Side-chain substitutions in a minibinder against proteasome assembly chaperone 3

The target was human proteasome assembly chaperone 3: MEDTPLVISKQKTEVVCGVPTQVVCTAFSSHILVVVTQFGKMGTLVSLEPSSVASDVSKPVLTTKVLLGQDEPLIHVFAKNLVAFVSQEAGNRAVLLAVAVKDKSMEGLKALREVIRVCQVW

The starting design was a three-helix minibinder of 73 residues: PSPEERFRRANRRFQRKLKKAKYTDAEALKLFVRLLFRGFDLGIDGDEDDDEANMPPSERRAVAVLDELAANQ

Computed backbone of the complex, before any changes:
């Protein structure tokens, strides 16, 4: 019998808006772990929890909380826009996001989501 | 080591630990985040002592917040 990984994890490094960027996605039963880093550091740790009230199949509401790092309003908006699709596609699993990205523009956001898609583990 | 090598080493260590002991889903998540912090932020790539008494401050803070997350569901 072949040994298979007990927990599936994928990693990809791509240049995003001129900056080398590493993405890691790892699937757990309760969470998808997503790491997006441009400096080889885990950065700000943000939890994104789907609301039970919005358990409709269309769009769950995500509540964000900064667990570690500087809590600023922009990180909440950025985190939601970056990984809401992950939670939705993963059956409303919560997302634990570690993010170290300076450029939070829409162009950068769209490109980062594509790299996360390359690392799909859900 | 390259970012890709840092990930591969952290992931290999993670998988070995999972094979040697039972972890709940929350414990496994915490373990992997801890191993990634060690590889990325701290540059600790090998089978170094992971005794909690010797845990660097940033790793300790990450573990603490993940313990709170698990406790709160």
């Amino acid at each position: 019998m072949e040994d298979t990984p007990l927990v599936i994890s994928k990693q990809k490094t791509e240049v995003v808006c001129g900056v080398p960027t590493q993405v890691v996605c790892t699937a757990f039963s309760s969470h998808i772990l997503v790491v997006v880093t441009q400096f080889g550091k885990m950065g700000t740790l943000v939890s994104l929890e789907p609301s039970s009230v919005a358990s409709d199949v269309s769009k769950p509401v995500l509540t964000t909380k900064v667990l570690l790092g500087q809590d600023e309003p922009l990180i909440h908006v950025f985190a939601k826009n970056l990984v809401a699709f992950v939670s939705q596609e993963a059956g409303n699993r919560a997302v634990l996001l570690a993010v170290a990205v300076k450029d939070k523009s829409m162009e950068g956001l769209k490109a980062l989501r594509e790299v996360i898609r390359v690392c799909q583990v859900w | 080591p390259s970012p890709e090598e840092r990930f591969r080493r952290a992931n290999r260590r993670f998988q070995r630990k999972l094979k040697k002991a039972k972890y709940t889903d929350a414990e496994a998540l915490k373990l992997f985040v801890r191993l990634l912090f060690r590889g990325f932020d701290l540059g600790i790539d090998g089978d170094e002592d992971d005794d909690e008494a010797n845990m660097p401050p940033s790793e300790r803070r990450a573990v603490a917040v993940l313990d709170e997350l698990a406790a709160n569901q």

The site was a strand surface of the target, including Val24, Thr26 and Leu33, bordered by loops bearing Phe28 to Ser30 and Gly40 to Met42. The binder's second helix lay between these loops, its first reached the target's N-terminal segment, and its third touched target Leu67. All structures and outcomes here were predicted by computation, and none was measured.

In step 1, as a result of changing binder phenylalanine 40 to glutamine, predicted affinity was lost. The ring had rested against target Gln22, Gly40 and Met42. Glutamine shifted toward target Lys41 and hydrogen bonded to the Met42 backbone, while binder Asp41 lost its hold there. A polar amide seemed a poor replacement for nonpolar coverage, and the start remained the running best.

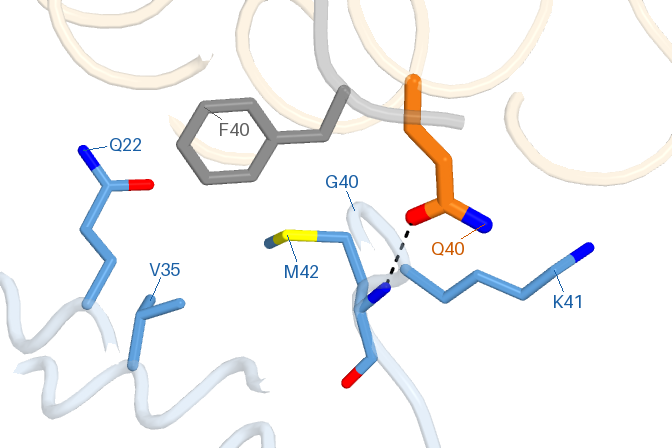
Binder phenylalanine 40 (gray, old) to glutamine (orange, new), with target Gln22, Gly40, Lys41 and Met42 in blue. Only one of the repeated predictions is pictured each time, with dashes for its possible hydrogen bonds; some don't hold up in repeat predictions, and the text doesn't count them.

In step 2, the modeled complex suggested that phenylalanine 32 to glutamine with aspartate 41 to valine loosened binding. Binder Gln32 hydrogen bonded to target Ser9 and Thr26 but gave up the ring's contact with target Phe28. Valine could not keep aspartate's hydrogen bond to the target Met42 backbone. Either loss might have mattered, and the pair was dropped.

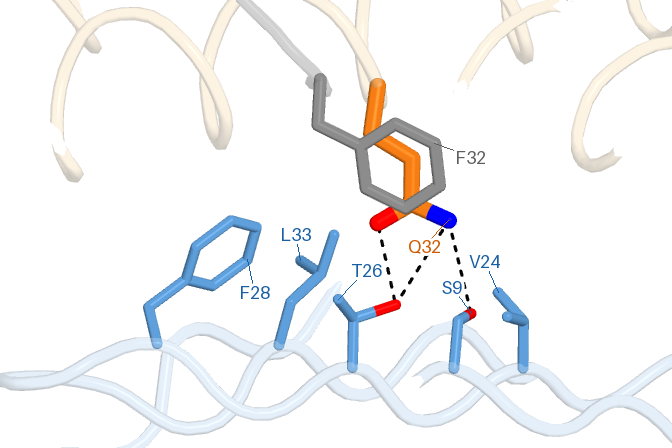
Phenylalanine 32 to glutamine, near target Ser9, Thr26, Phe28 and Leu33.

In step 3, calculations indicated that alanine 28 to tyrosine with aspartate 41 to tyrosine strongly disfavored complex formation. The alanine had touched target Phe28, and the aspartate target Lys41 and Met42. The large rings may have crowded these loops, but this rejected variant could not be placed reliably enough to tell.

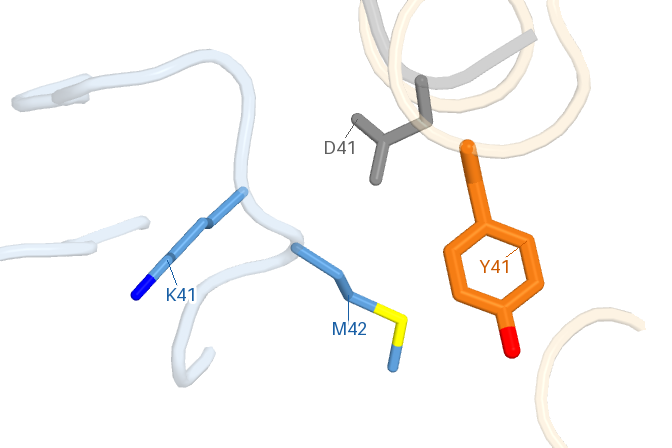
Aspartate 41 to tyrosine, beside target Lys41 and Met42.

In step 4, with lysine 19 changed to methionine, predicted affinity was essentially neither gained nor lost. A salt bridge to target Asp3 gave way to nonpolar contact with target Leu6, apparently an even trade. The running best stood.

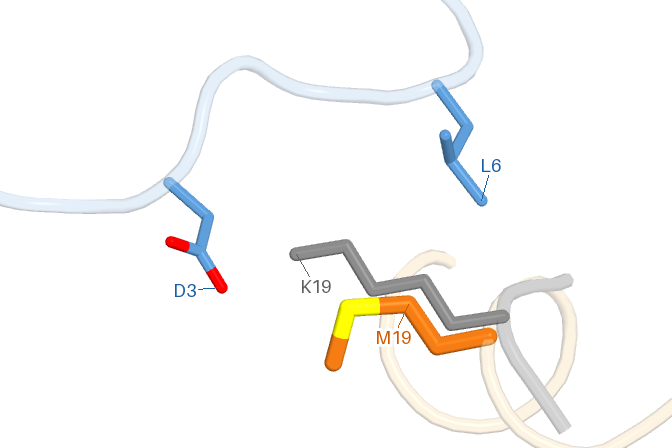
Lysine 19 to methionine, with target Asp3 and Leu6.

In step 5, the model suggested that phenylalanine 7 to isoleucine with aspartate 41 to valine left binding about unchanged. Isoleucine, in the first helix, kept target Gln11 and Val24 and exchanged Ser9 for Gln22, while valine made no lasting contact. The strand surface evidently accepted a smaller hydrophobe, but neither substitution was kept.

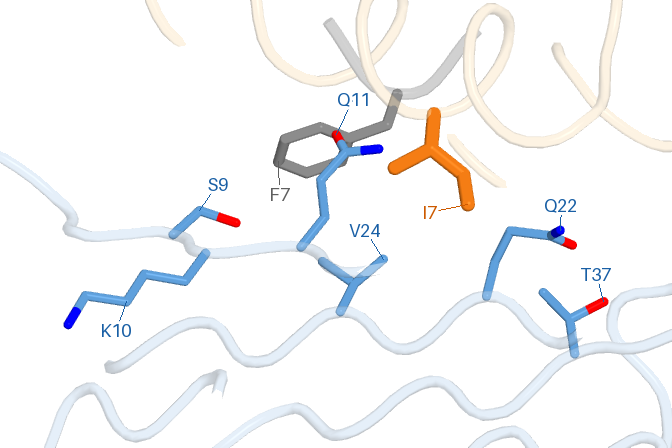
Phenylalanine 7 to isoleucine, among target Ser9, Gln11, Gln22 and Val24.

In step 6, calculations indicated that phenylalanine 7 to isoleucine with lysine 19 to arginine slightly favored complex formation. Isoleucine sat as before, and arginine only grazed target Asp3, Thr4 and Leu6, without the salt bridge. Farther away, binder Arg61 met target Leu68 and binder Gln73 hydrogen bonded to target Glu49. The small gain could not be assigned to either substitution, and both entered the running best.

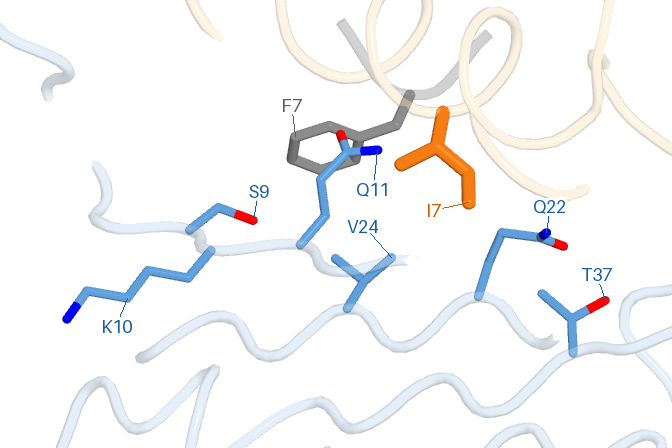
Phenylalanine 7 to isoleucine, facing target Gln11, Gln22 and Val24.

In step 7, as a result of glutamate 4 to tyrosine and aspartate 25 to serine, computed affinity fell. Tyrosine preserved a backbone hydrogen bond to target Gln11. The aspartate had touched target Phe28 and hydrogen bonded to Ser29 and Ser30, whereas serine held only Ser29. A reduced grip on that loop was a plausible cause, though not isolated, and the pair was discarded.

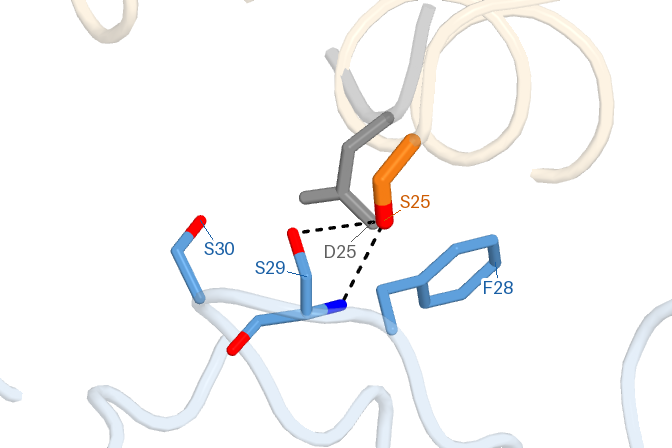
Aspartate 25 to serine, beside target Phe28, Ser29 and Ser30.

In step 8, modeling suggested that leucine 18 to phenylalanine with leucine 66 to tyrosine greatly loosened binding. Binder Leu18 had nestled against target Leu6 and Val7, while binder Leu66 had scarcely reached target Leu96. No trustworthy arrangement emerged, so crowding by the rings remained a guess. Both leucines stayed.

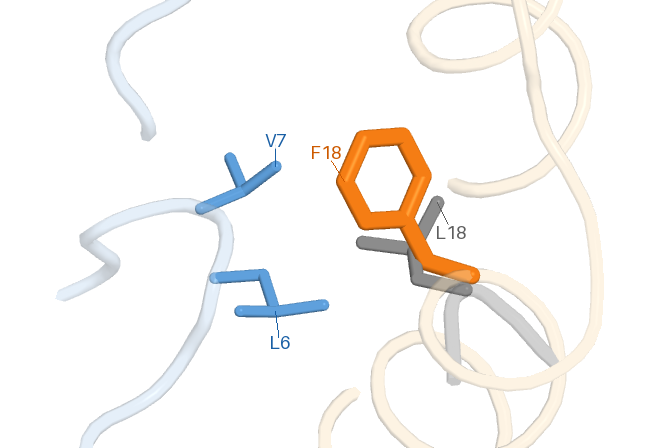
Leucine 18 to phenylalanine, with target Leu6 and Val7.

In step 9, calculations indicated that alanine 28 to methionine was roughly neutral toward complex formation. The flexible side chain retained contact with target Phe28 and extended to target Val7. There appeared to be room for it but little reward, and alanine was retained.

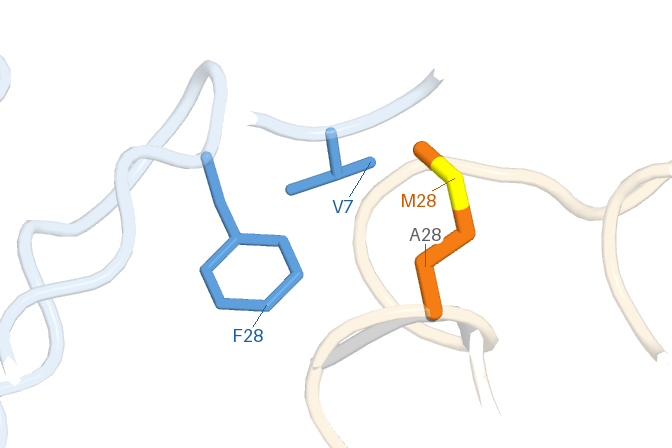
Alanine 28 to methionine, with target Val7 and Phe28.

In step 10, changing arginine 19 to leucine left expected affinity about the same. Glancing contacts became packing against target Asp3, while binder Gln15 lost its hold on target Pro5 and Leu6. As in step 4, a positive charge here seemed dispensable. Arginine stayed in the running best.

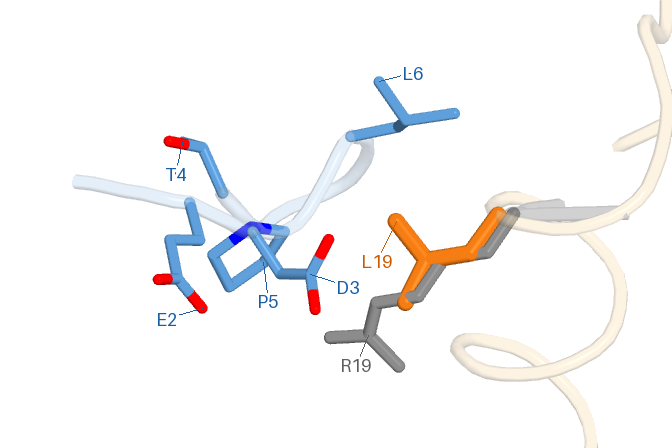
Arginine 19 to leucine, along target Glu2 to Leu6.

In step 11, the modeled complex suggested that aspartate 25 to arginine loosened binding severely. Arginine touched target Ser29 but made none of aspartate's hydrogen bonds to the loop, and binder Ala28 and Leu29 lost target Phe28 and Leu96, respectively. A short carboxylate can accept hydrogen bonds from backbone amides and serine hydroxyls, a role that a long, positive donor presumably could not fill. The substitution was rejected.

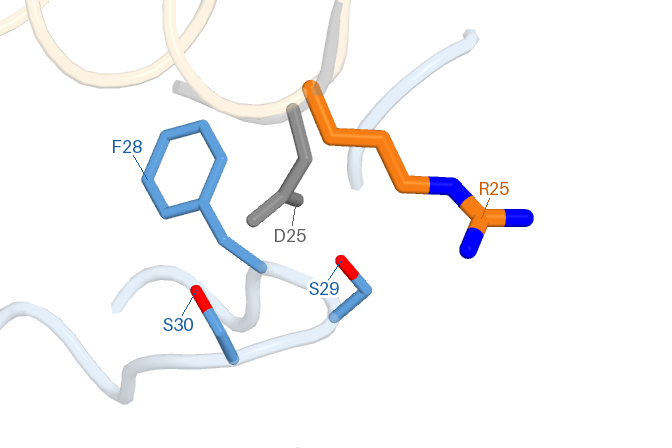
Aspartate 25 to arginine, beside target Phe28, Ser29 and Ser30.

In step 12, calculations indicated that aspartate 25 to tryptophan disfavored complex formation. The indole lay against target Ser30 and His31, again without the loop hydrogen bonds. Bulk apparently could not replace that polar fit, so aspartate remained.

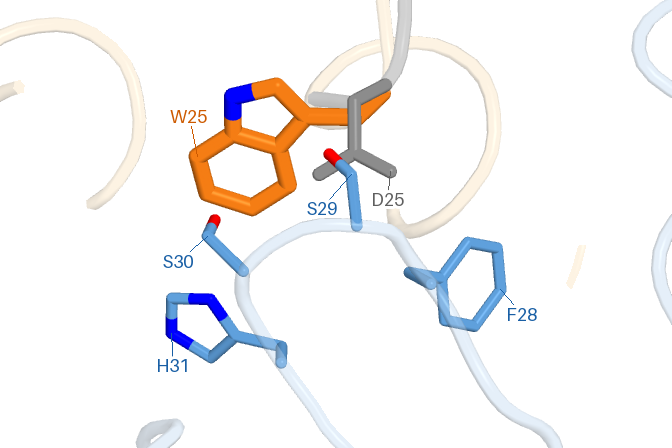
Aspartate 25 to tryptophan, along target Phe28 to His31.

In step 13, as a result of phenylalanine 14 to isoleucine, arginine 19 to tyrosine and phenylalanine 40 to arginine, much predicted affinity was lost. Isoleucine kept target Phe28 but no longer reached Val7. Tyrosine touched target Leu6 and hydrogen bonded to the Thr4 backbone. Binder Arg40 found no stable partner where the ring had covered target Thr37, Gly40 and Met42. Lost nonpolar packing probably outweighed the new contacts, and all three were dropped.

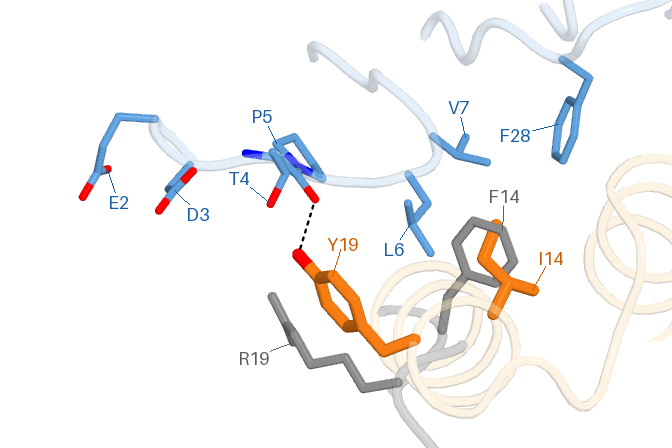
Arginine 19 to tyrosine and phenylalanine 14 to isoleucine, with target Thr4, Leu6, Val7 and Phe28.

In step 14, the model suggested that leucine 69 to tyrosine tightened binding. From the third helix, leucine had only brushed target His31, Glu49 and Leu67. Tyrosine packed against these and target Ser47, and hydrogen bonded to His31 and Glu49. Its longer reach and hydroxyl seemed well matched to this partly polar patch, and it joined the running best.

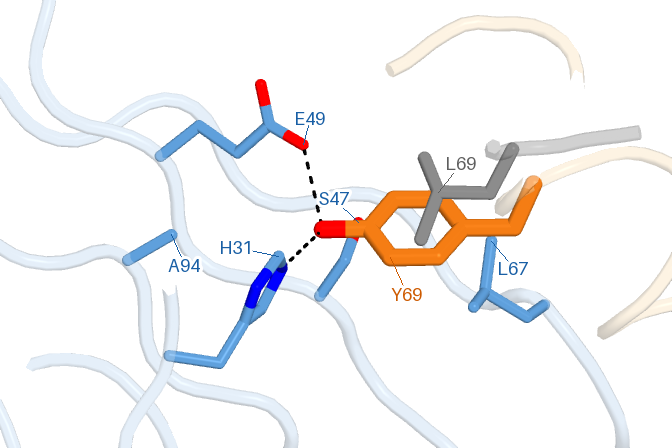
Leucine 69 to tyrosine, among target His31, Ser47, Glu49 and Leu67.

In step 15, calculations indicated that isoleucine 7 to histidine, glutamine 15 to aspartate and glutamine 73 to lysine together strongly disfavored complex formation. The old residues had supplied, respectively, packing around target Val24, hydrogen bonds to the target Leu6 and Val7 backbone, and a hydrogen bond to target Glu49. The new complex was too uncertain to reveal a cause, and none was carried forward.

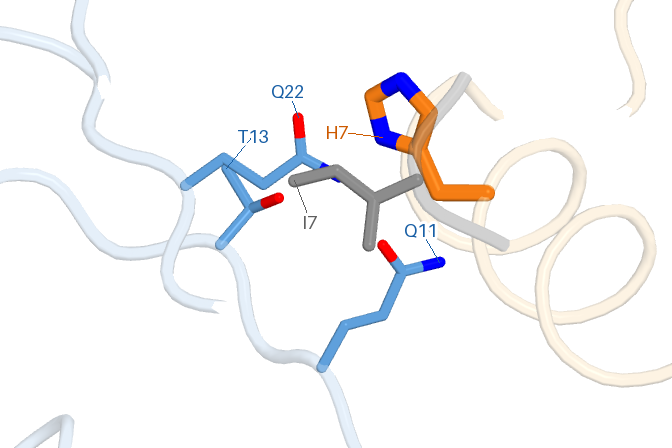
Isoleucine 7 to histidine near target Gln11, Thr13 and Gln22, with the old binder laid onto the new pose.

In step 16, as a result of alanine 26 to methionine, phenylalanine 32 to glutamine and phenylalanine 40 to leucine, predicted affinity was gained. Methionine lightly touched target Ser30 and His31, where alanine had made no lasting contact. Glutamine kept the packing against target Thr26 and Leu33 and added a hydrogen bond to Thr26. Leucine covered less than the ring but retained target Gly40 and Met42, and binder Asp41 regained its bond to the target Met42 backbone. All three were kept, with none individually credited. Binder Gln32 had also been in the poorer variant of step 2, so its value may have depended on the accompanying substitutions.

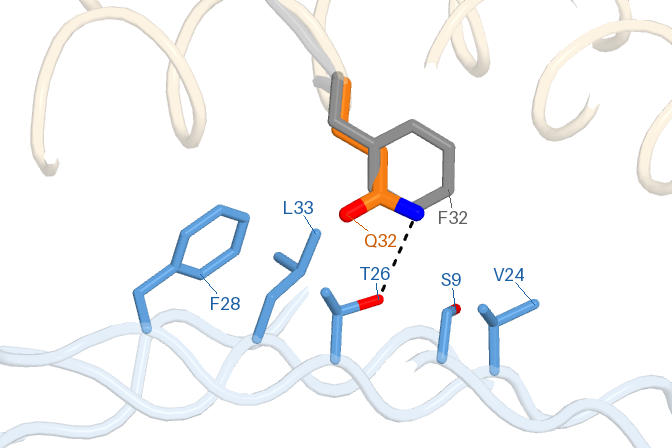
Phenylalanine 32 to glutamine, among target Val24, Thr26, Phe28 and Leu33.

The step 16 design was the best overall, with a confidently modeled interface and far better predicted binding than the start. It carried Ile7, Arg19, Met26, Gln32, Leu40 and Tyr69: PSPEERIRRANRRFQRKLRKAKYTDMEALKLQVRLLFRGLDLGIDGDEDDDEANMPPSERRAVAVLDEYAANQ

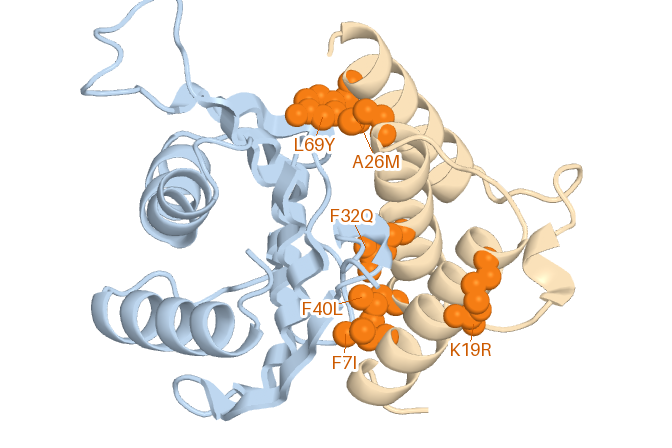
The final complex, with the target pale blue, the binder pale orange and side chains differing from the start as orange spheres.

The predictions favored a binder with nonpolar packing flanked by well-placed hydrogen bonds. The clearest polar preferences were aspartate at binder position 25, holding target Ser29 and Ser30, and tyrosine at 69, reaching target His31 and Glu49. Binder position 40 appeared to need a hydrophobe against target Gly40 and Met42, and position 7 accepted phenylalanine or isoleucine over target Val24. Binder Phe14, Leu18, Leu29, Val33, Leu36 and Phe37 supplied further packing, though none was varied alone. Binder position 19 was permissive, and 32 could hold glutamine in a suitable context.

The predictions argued against arginine or tryptophan at binder position 25 and glutamine at 40. Arginine at 40 and new aromatic rings at 18, 28, 41 and 66 also warranted caution, although they were tried only alongside other substitutions.